# Side-chain replacements in a minibinder for Ap4A hydrolase

The target is diadenosine tetraphosphate (Ap4A) hydrolase from *Butyrivibrio*.

Target sequence: MEKENMQQIYSVEADSYDCIGCAIAKGELTPPGGTIYESRNIVLAADPEVPIPGFLIITGRRHVNSFSMLYKEEWMEIGEVISKAERAIKNLGLAQEITLVQEERSKHFHIWIFPTKDWMIEKFGRGVSSLRDISRYAMENATGSDWEEVEEAVREIRAEFYKGNYEY

Starting minibinder: GKMRFQATFTGKSVRIQRVLKTEEGEKRFYVADLEFESDDIEEQIEEVKEYLKKKFGVVNPKFELLEVVPQ

Predicted starting complex, target first:
């Protein structure tokens, strides 16, 4: 038997960061396709575990867990970034409908910017109640092709995000 | 916390899957297929360690050989 005809199967066990949001905020992780937008307050990037093209996460840099703990400058910037991200997703045809979600059960503040696609509505139904099932389905059926689509979407969104907008 | 994966090496490539326990038992979720220049398993393992650190922020990944299987 030649080496190339044998599979060597390993179990891998590793410690993770206490807080993935802090790791993202510190730039210790490489999100799929890289970050789209960064400031001293937030990071905008694709979700690292759910391979849905156009699914973005805003992560706050401070370790707080609720919107009410944000400084005014933080939530004002978050609003602007959400608006630009939504426009980019829609202009690219990645989705016509967005669901925004923030849940305090995470230790670290983040907002889902979730792109509702036609297949999601057909298979799981419209609305926030379907997002968990959609995410699980995407994770369970993920392929390398799905992650390639995510990275391409990130590149397209980044380009669209910075197109000729005036700040007002 | 702890993260678990399975890495299946064949020749100069590996399939990496995330392993999670659910109510229905252990499930494996695709993470990546990687290609290597070397066919040396020790060099390949070091590359997978770096990949996991960058993707998931894991530390001290420990690899344990479970099985050698003909393809």
């Amino acid at each position: 038997m030649e080496k190339e005809n044998m599979q060597q199967i390993y179990s891998v066990e590793a410690d993770s960061y206490d807080c993935i949001g802090c790791a993202i905020a510190k730039g210790e992780l490489t999100p799929p396709g890289g970050t789209i937008y960064e400031s001293r307050n937030i990071v905008l990037a694709a979700d690292p575990e759910v391979p849905i093209p156009g699914f973005l996460i805003i992560t706050g840099r401070r370790h707080v867990n609720s919107f009410s703990m944000l400084y005014k400058e933080e939530w004002m910037e978050i609003g602007e970034v959400i608006s630009k991200a939504e426009r980019a997703i829609k202009n690219l045809g990645l989705a016509q409908e967005i669901t925004l979600v923030q849940e305090e059960r995470s230790k670290h503040f983040h907002i889902w910017i979730f792109p509702t696609k036609d297949w999601m509505i057909e298979k799981f139904g419209r609305g926030v109640s379907s997002l968990r099932d959609i995410s699980r389905y995407a994770m369970e059926n993920a392929t390398g092709s799905d992650w390639e689509e995510v990275e391409e979407a990130v590149r397209e969104i980044r380009a669209e995000f910075y197109k000729g907008n005036y700040e007002y | 916390g702890k993260m678990r994966f399975q890495a299946t090496f064949t020749g100069k490539s590996v399939r990496i899957q995330r392993v999670l326990k659910t109510e229905e038992g252990e499930k494996r979720f695709y993470v990546a297929d990687l290609e290597f220049e070397s066919d040396d398993i020790e060099e390949q393992i070091e590359e997978v360690k770096e990949y996991l650190k960058k993707k998931f922020g894991v530390v001290n990944p420990k690899f344990e050989l479970l099985e050698v299987v003909p393809q």

All structures and binding outcomes here are computer predictions, not measurements.

## R18A

The replacement R18A is predicted to be harmful. Arg18, on the binder's second strand, forms a salt bridge with target Glu49, whereas alanine makes no lasting contact. Binder Thr10 gains a hydrogen bond to target Gln7, but that apparently cannot make up for the missing charge pair. The starting design remains the parent sequence.

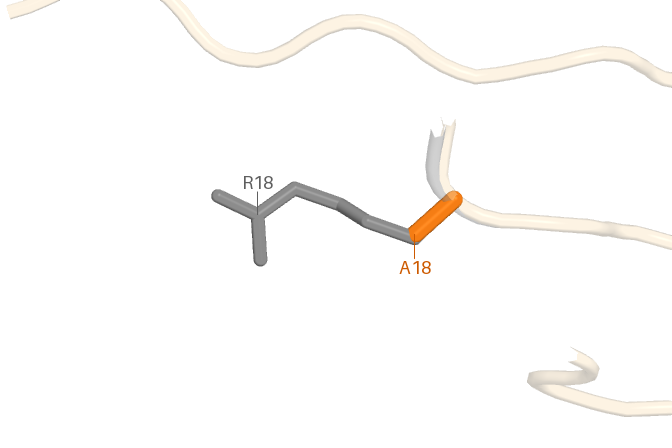
R18A with the old binder laid onto the new pose, the old side chain gray and the new one orange; target residues, blue in other close-ups, are too distant to be drawn. Only one of the repeated predictions is pictured each time, with dashes for its possible hydrogen bonds; the text counts only contacts that most of the models share.

## E64D/Q71H

E64D/Q71H is predicted to be harmless, but no improvement. Binder position 64, on the fourth strand, keeps its backbone hydrogen bond with target Ser11, as the terminal position 71 does with target Asn5. The histidine also lies against target Gln7 and hydrogen-bonds to it, yet the pair brings no net benefit and is not kept.

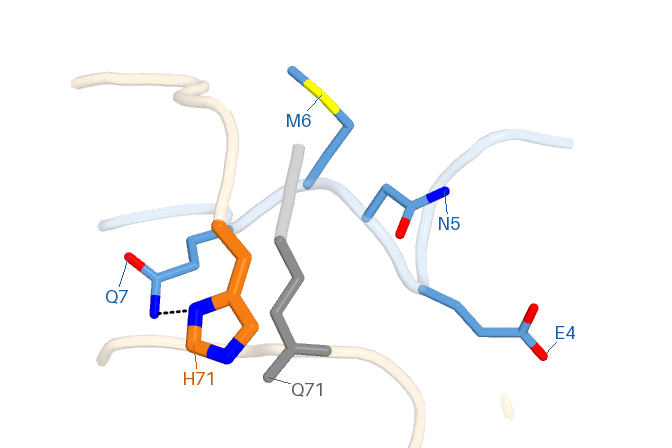
Q71H beside target Glu4, Asn5, Met6 and Gln7.

## Q6E

Q6E gives a predicted gain and joins the parent sequence. On the binder's first strand, Gln6 rests against target Ile9, while glutamate only grazes Ile9 and Tyr10. The new contacts arise elsewhere: binder Phe56 meets target Glu49, and binder Gly57 forms a backbone hydrogen bond with target Tyr17. The benefit may therefore come from a shift in how the binder sits.

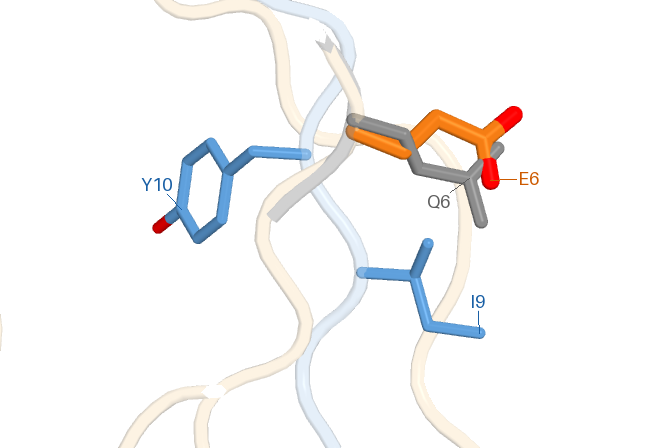
Q6E with target Ile9 and Tyr10.

## A7S

A7S is predicted to destabilize the complex and is dropped. Either residue at this first-strand position makes a backbone hydrogen bond with target Tyr10, but the mutant loses the contact between binder Phe56 and target Glu49. A hydroxyl may be poorly suited to the largely nonpolar neighborhood of target Tyr10 and Val12.

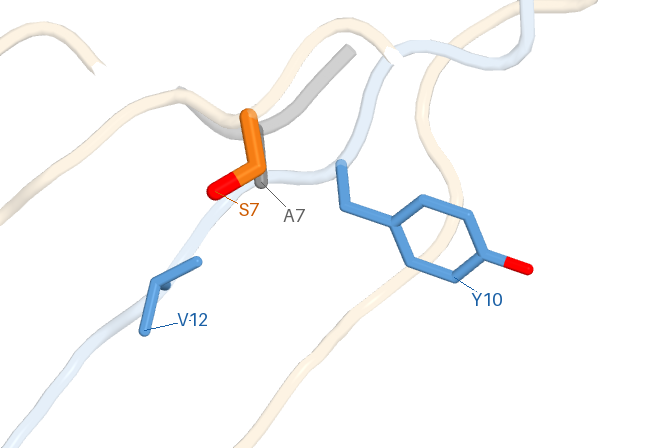
A7S next to target Tyr10 and Val12.

## F63M/L66F

The double mutant F63M/L66F is a predicted loss, so the parent sequence stands. On the binder's fourth strand, Met63 touches target Tyr10 and Val12 just as Phe63 does. Phe66 keeps the backbone bond with target Ile9, but leans on that residue instead of Tyr10 and Ser11, the leucine's partners. Poorer coverage of the target tyrosine is a plausible cause, and either replacement could contribute.

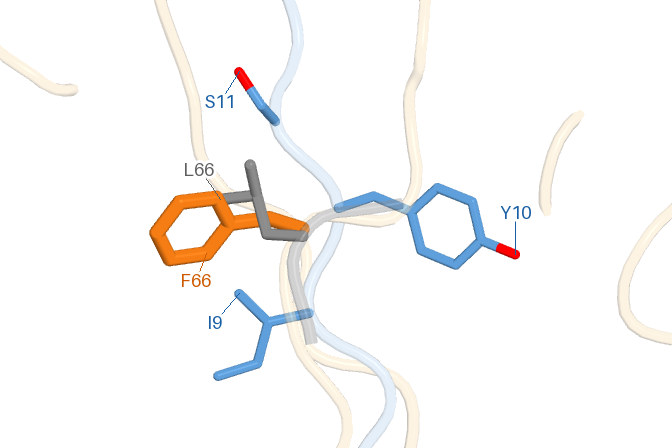
L66F alongside target Ile9, Tyr10 and Ser11.

## K2M

K2M is predicted to be harmful and is not carried forward. Lys2, early in the binder's first strand, forms a salt bridge with target Asp15. Methionine trades this for contact with target Glu13 and Ala14, and binder Phe56 parts from target Glu49. A positive charge probably suits this acidic stretch better than a nonpolar chain.

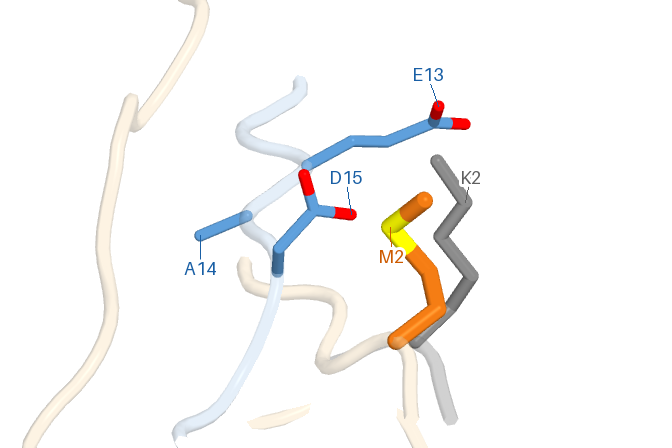
K2M with target Glu13, Ala14 and Asp15.

## D39W/D40E

A predicted loss follows from D39W/D40E, and both loop replacements are discarded. Binder Asp39 hardly reaches target Lys3, whereas tryptophan lies against target Glu4; position 40 has no stable contact in either form. Other contacts appear, including a salt bridge from binder Lys27 to target Glu140, but the two that arrived with Q6E vanish, which may outweigh the additions.

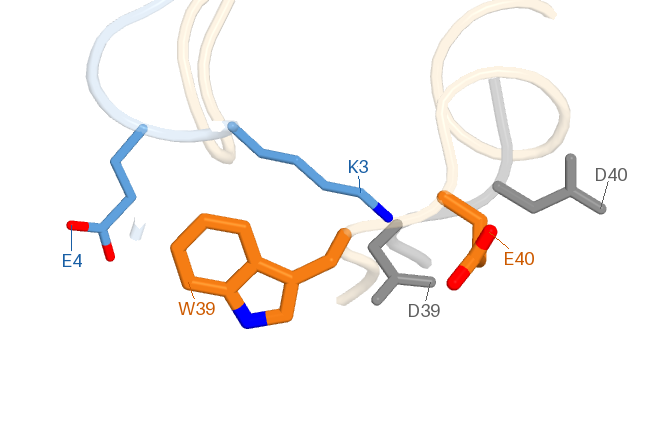
D39W/D40E near target Lys3 and Glu4.

## T8V

T8V is predicted to destabilize the complex, leaving the parent sequence unchanged. Thr8, on the binder's first strand, touches target Gln7. Valine swaps the hydroxyl for a methyl and reaches target Ile9 too. As in the previous mutant, however, binder Lys27 gains its salt bridge while binder Phe56 and Gly57 let go of target Glu49 and Tyr17. The extra local contact may come at the expense of the wider fit.

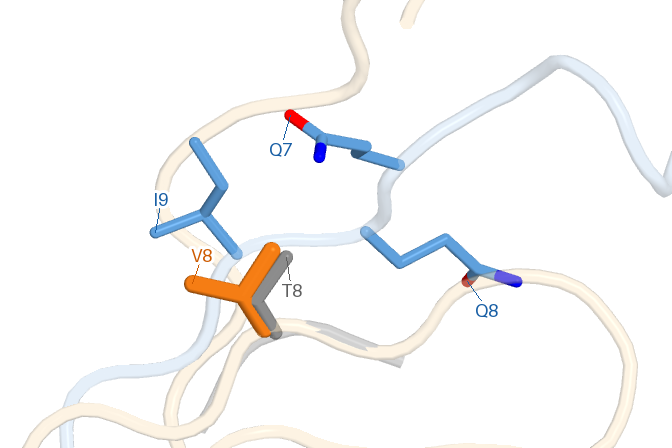
T8V beside target Gln7, Gln8 and Ile9.

## F5T/L66E

F5T/L66E brings a large predicted loss and is rejected. In the parent sequence, Phe5 on the first strand covers target Val12, and Leu66 on the fourth lies against target Tyr10 and Ser11. The mutant cannot be placed reliably on the target, so its contacts are unknown. Making two hydrophobic side chains polar likely undermines the strand pairing, though their shares cannot be separated.

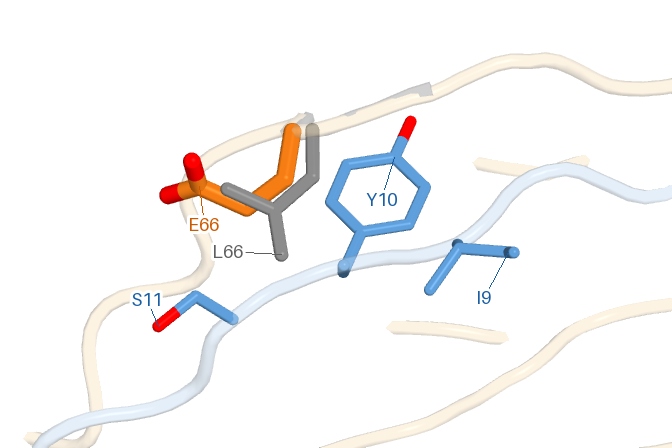
L66E, with the mutant laid onto the earlier design's pose, near target Ile9, Tyr10 and Ser11.

## K55R

K55R is predicted to stabilize the complex substantially and enters the parent sequence. Lys55, in the binder's helix, donates a hydrogen bond to the backbone of target Pro48. Arginine keeps that bond and also settles against target Pro32 and Trp147. Its broad, flat guanidinium group suits ring surfaces, which probably explains the gain even though binder Gly1 loses a hydrogen bond to target Ser16.

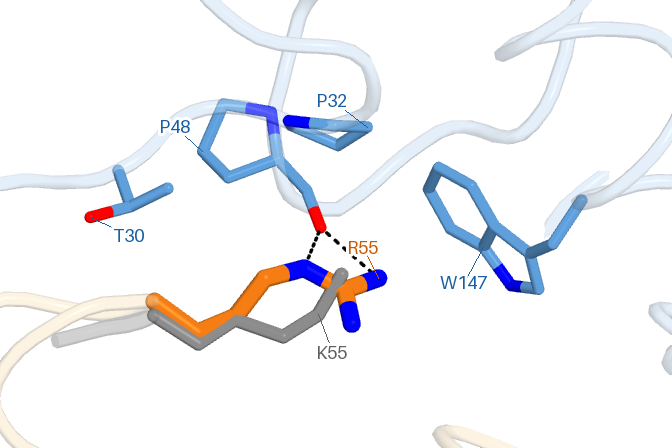
K55R among target Thr30, Pro32, Pro48 and Trp147.

## K54D/K62R

Together, K54D/K62R are predicted to be harmful, and neither is kept. Binder position 54 in the helix and position 62 on the fourth strand retain their backbone bonds with target Thr30 and Glu13, respectively. Arg62 even adds a salt bridge with target Asp15. These contacts do not explain the loss, though aspartate's poor fit in helices is one possibility.

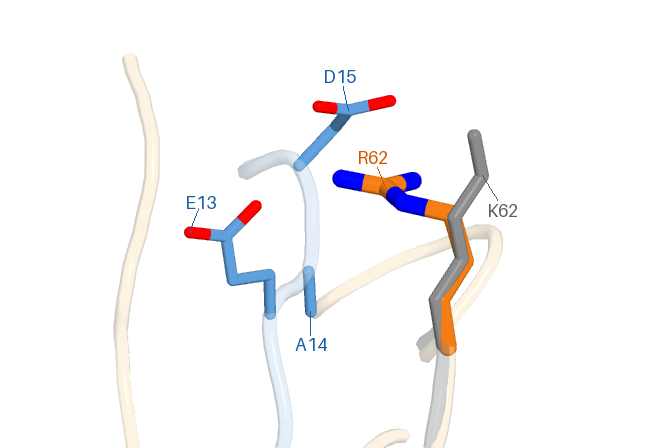
K62R with target Glu13, Ala14 and Asp15.

## Y30M/D39Q

With Y30M/D39Q the predicted loss is large, and the parent sequence stays. Tyr30, on the binder's third strand, lies across target Thr143, Gly144 and Trp147. Methionine contacts target Ala142 through Gly144, but holds Trp147 only through a backbone hydrogen bond. Binder loop position 39 merely brushes the target either way. Losing the aromatic ring seems the likelier cause, although it is not tested alone.

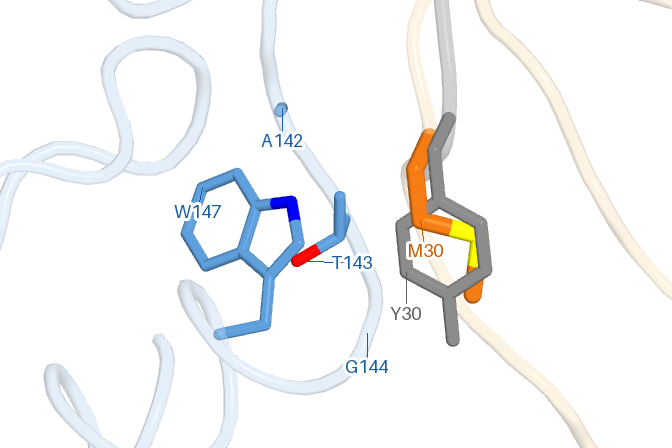
Y30M against target Ala142, Thr143, Gly144 and Trp147.

## V58L

V58L leaves predicted binding about the same and is not adopted. In the loop after the binder's helix, valine and leucine both rest on target Ala14, suggesting room for an extra carbon but little reward for it.

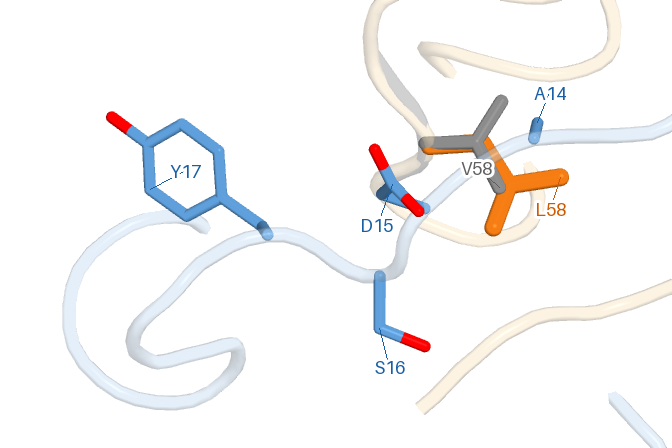
V58L near target Ala14, Asp15, Ser16 and Tyr17.

## M3I/V69Q

The mutant M3I/V69Q is predicted to be harmless, without displacing the parent sequence. Ile3, on the binder's first strand, keeps the backbone bond with target Ala14 and adds contact with target Ser16. Gln69, on the fourth, keeps the backbone bond with target Gln7 and adds another hydrogen bond to it. Backbone pairing may be what matters most at these positions.

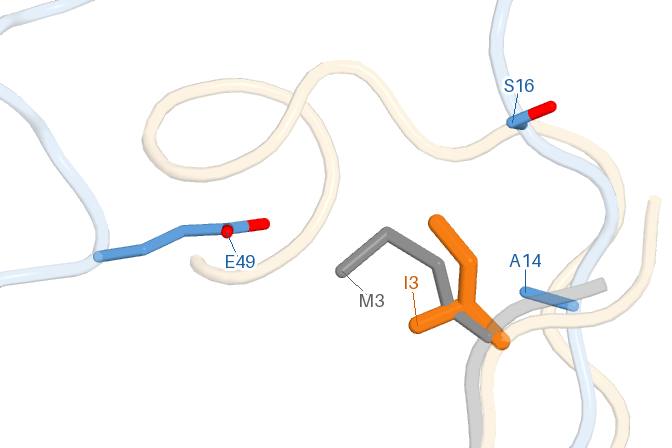
M3I with target Ala14, Ser16 and Glu49.

## K54R/R55N

K54R/R55N is predicted to destabilize the complex severely and is set aside. In the binder's helix, Arg54 preserves the backbone bond with target Thr30. The short Asn55, however, only skims target Leu29 and Thr30, giving up arginine's contacts with Pro32, Pro48 and Trp147. Binder Phe56 also loses target Glu49. Given the result of K55R alone, position 55 is the likely source of the damage.

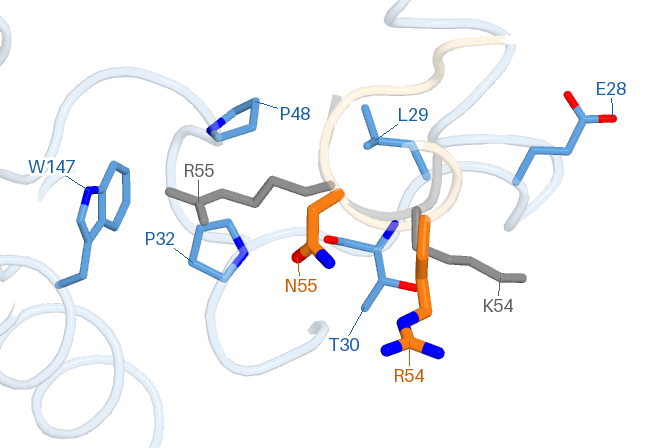
K54R/R55N amid target Glu28, Leu29, Thr30, Pro32, Pro48 and Trp147.

## F29A/P61H

F29A/P61H is predicted to be helpful, and both replacements join the parent sequence. On the binder's third strand, Phe29 contacts target Met139 and Glu140, while alanine keeps only Glu140. Binder Leu20 and Thr22 now reach that glutamate as well, and binder Tyr30 forms a backbone hydrogen bond with target Ala142, as if removing the ring lets the surfaces close up.

In the loop before the fourth strand, His61 sits against target Ala14, which proline scarcely reaches, while binder Val59 stops leaning on target Asp15. Either replacement, or both, could supply the gain.

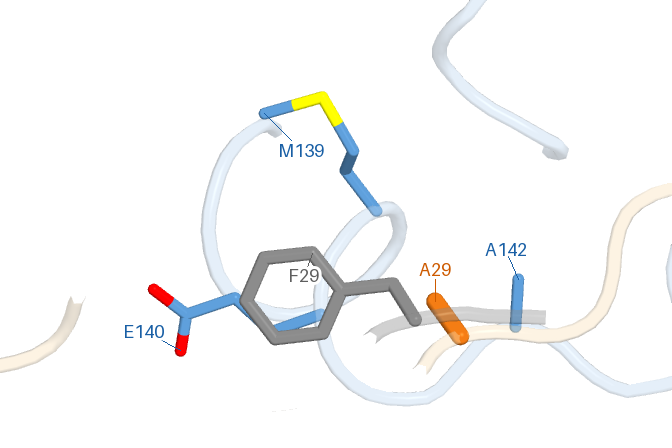
F29A facing target Met139, Glu140 and Ala142.

## T8I/F56M

The prediction for T8I/F56M is neutral, so the parent sequence is retained. Ile8, on the binder's first strand, adds target Ile9 to the existing contact with Gln7. In the helix, Met56 only grazes target Glu49 and its surroundings, where phenylalanine makes steady contact. The two effects might cancel, but valine reaches Ile9 too and gives a predicted loss, so isoleucine cannot be assumed to help.

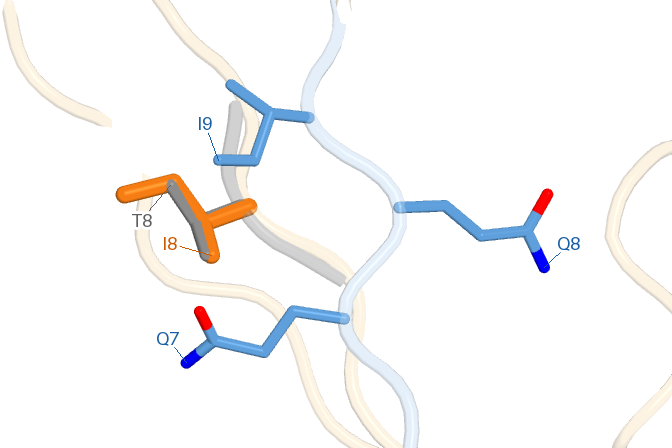
T8I beside target Gln7, Gln8 and Ile9.

## The final design: Q6E/F29A/K55R/P61H

The best design overall carries Q6E/F29A/K55R/P61H. It shows a large predicted gain over the start, and its interface is modelled with confidence.

Final minibinder: GKMRFEATFTGKSVRIQRVLKTEEGEKRAYVADLEFESDDIEEQIEEVKEYLKKRFGVVNHKFELLEVVPQ

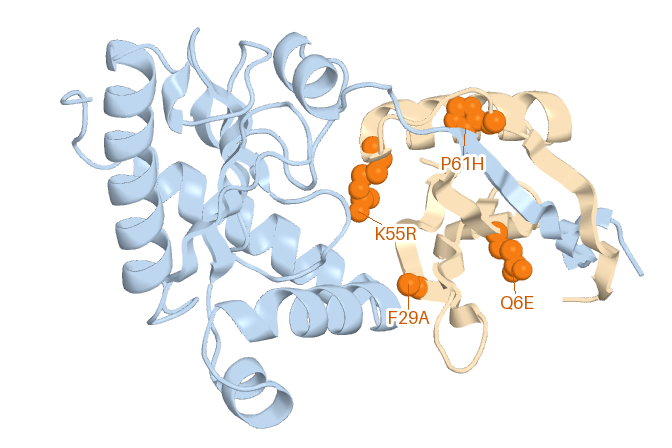
The whole final complex, with the target pale blue, the binder pale orange and the side chains that differ from the start as orange spheres.

## What this target wants from a binder

The predictions favor a binder whose first and fourth strands pair with the target's strand from Met6 to Asp15 through backbone hydrogen bonds. Hydrophobic binder residues, including Phe5, Phe9, Phe63 and Leu66, cover target Tyr10 and Val12. Positive charges at binder positions 2 and 18 complement target Asp15 and Glu49.

Away from that strand, the clearest preference is for arginine at binder position 55, where it reaches target Pro48 and Trp147. An aromatic residue at binder position 30, by target Thr143 and Gly144, also appears valuable. Glutamate is favored over glutamine at binder position 6, seemingly indirectly, and binder Ala29 and His61 are favored as a pair.

On the binder, the predictions argue against removing either salt bridge, making positions 5 and 66 polar together, and probably shortening Arg55. Even the modest A7S and T8V are disfavored. An added contact alone is a poor guide, since several mutants gain one without any improvement in predicted binding.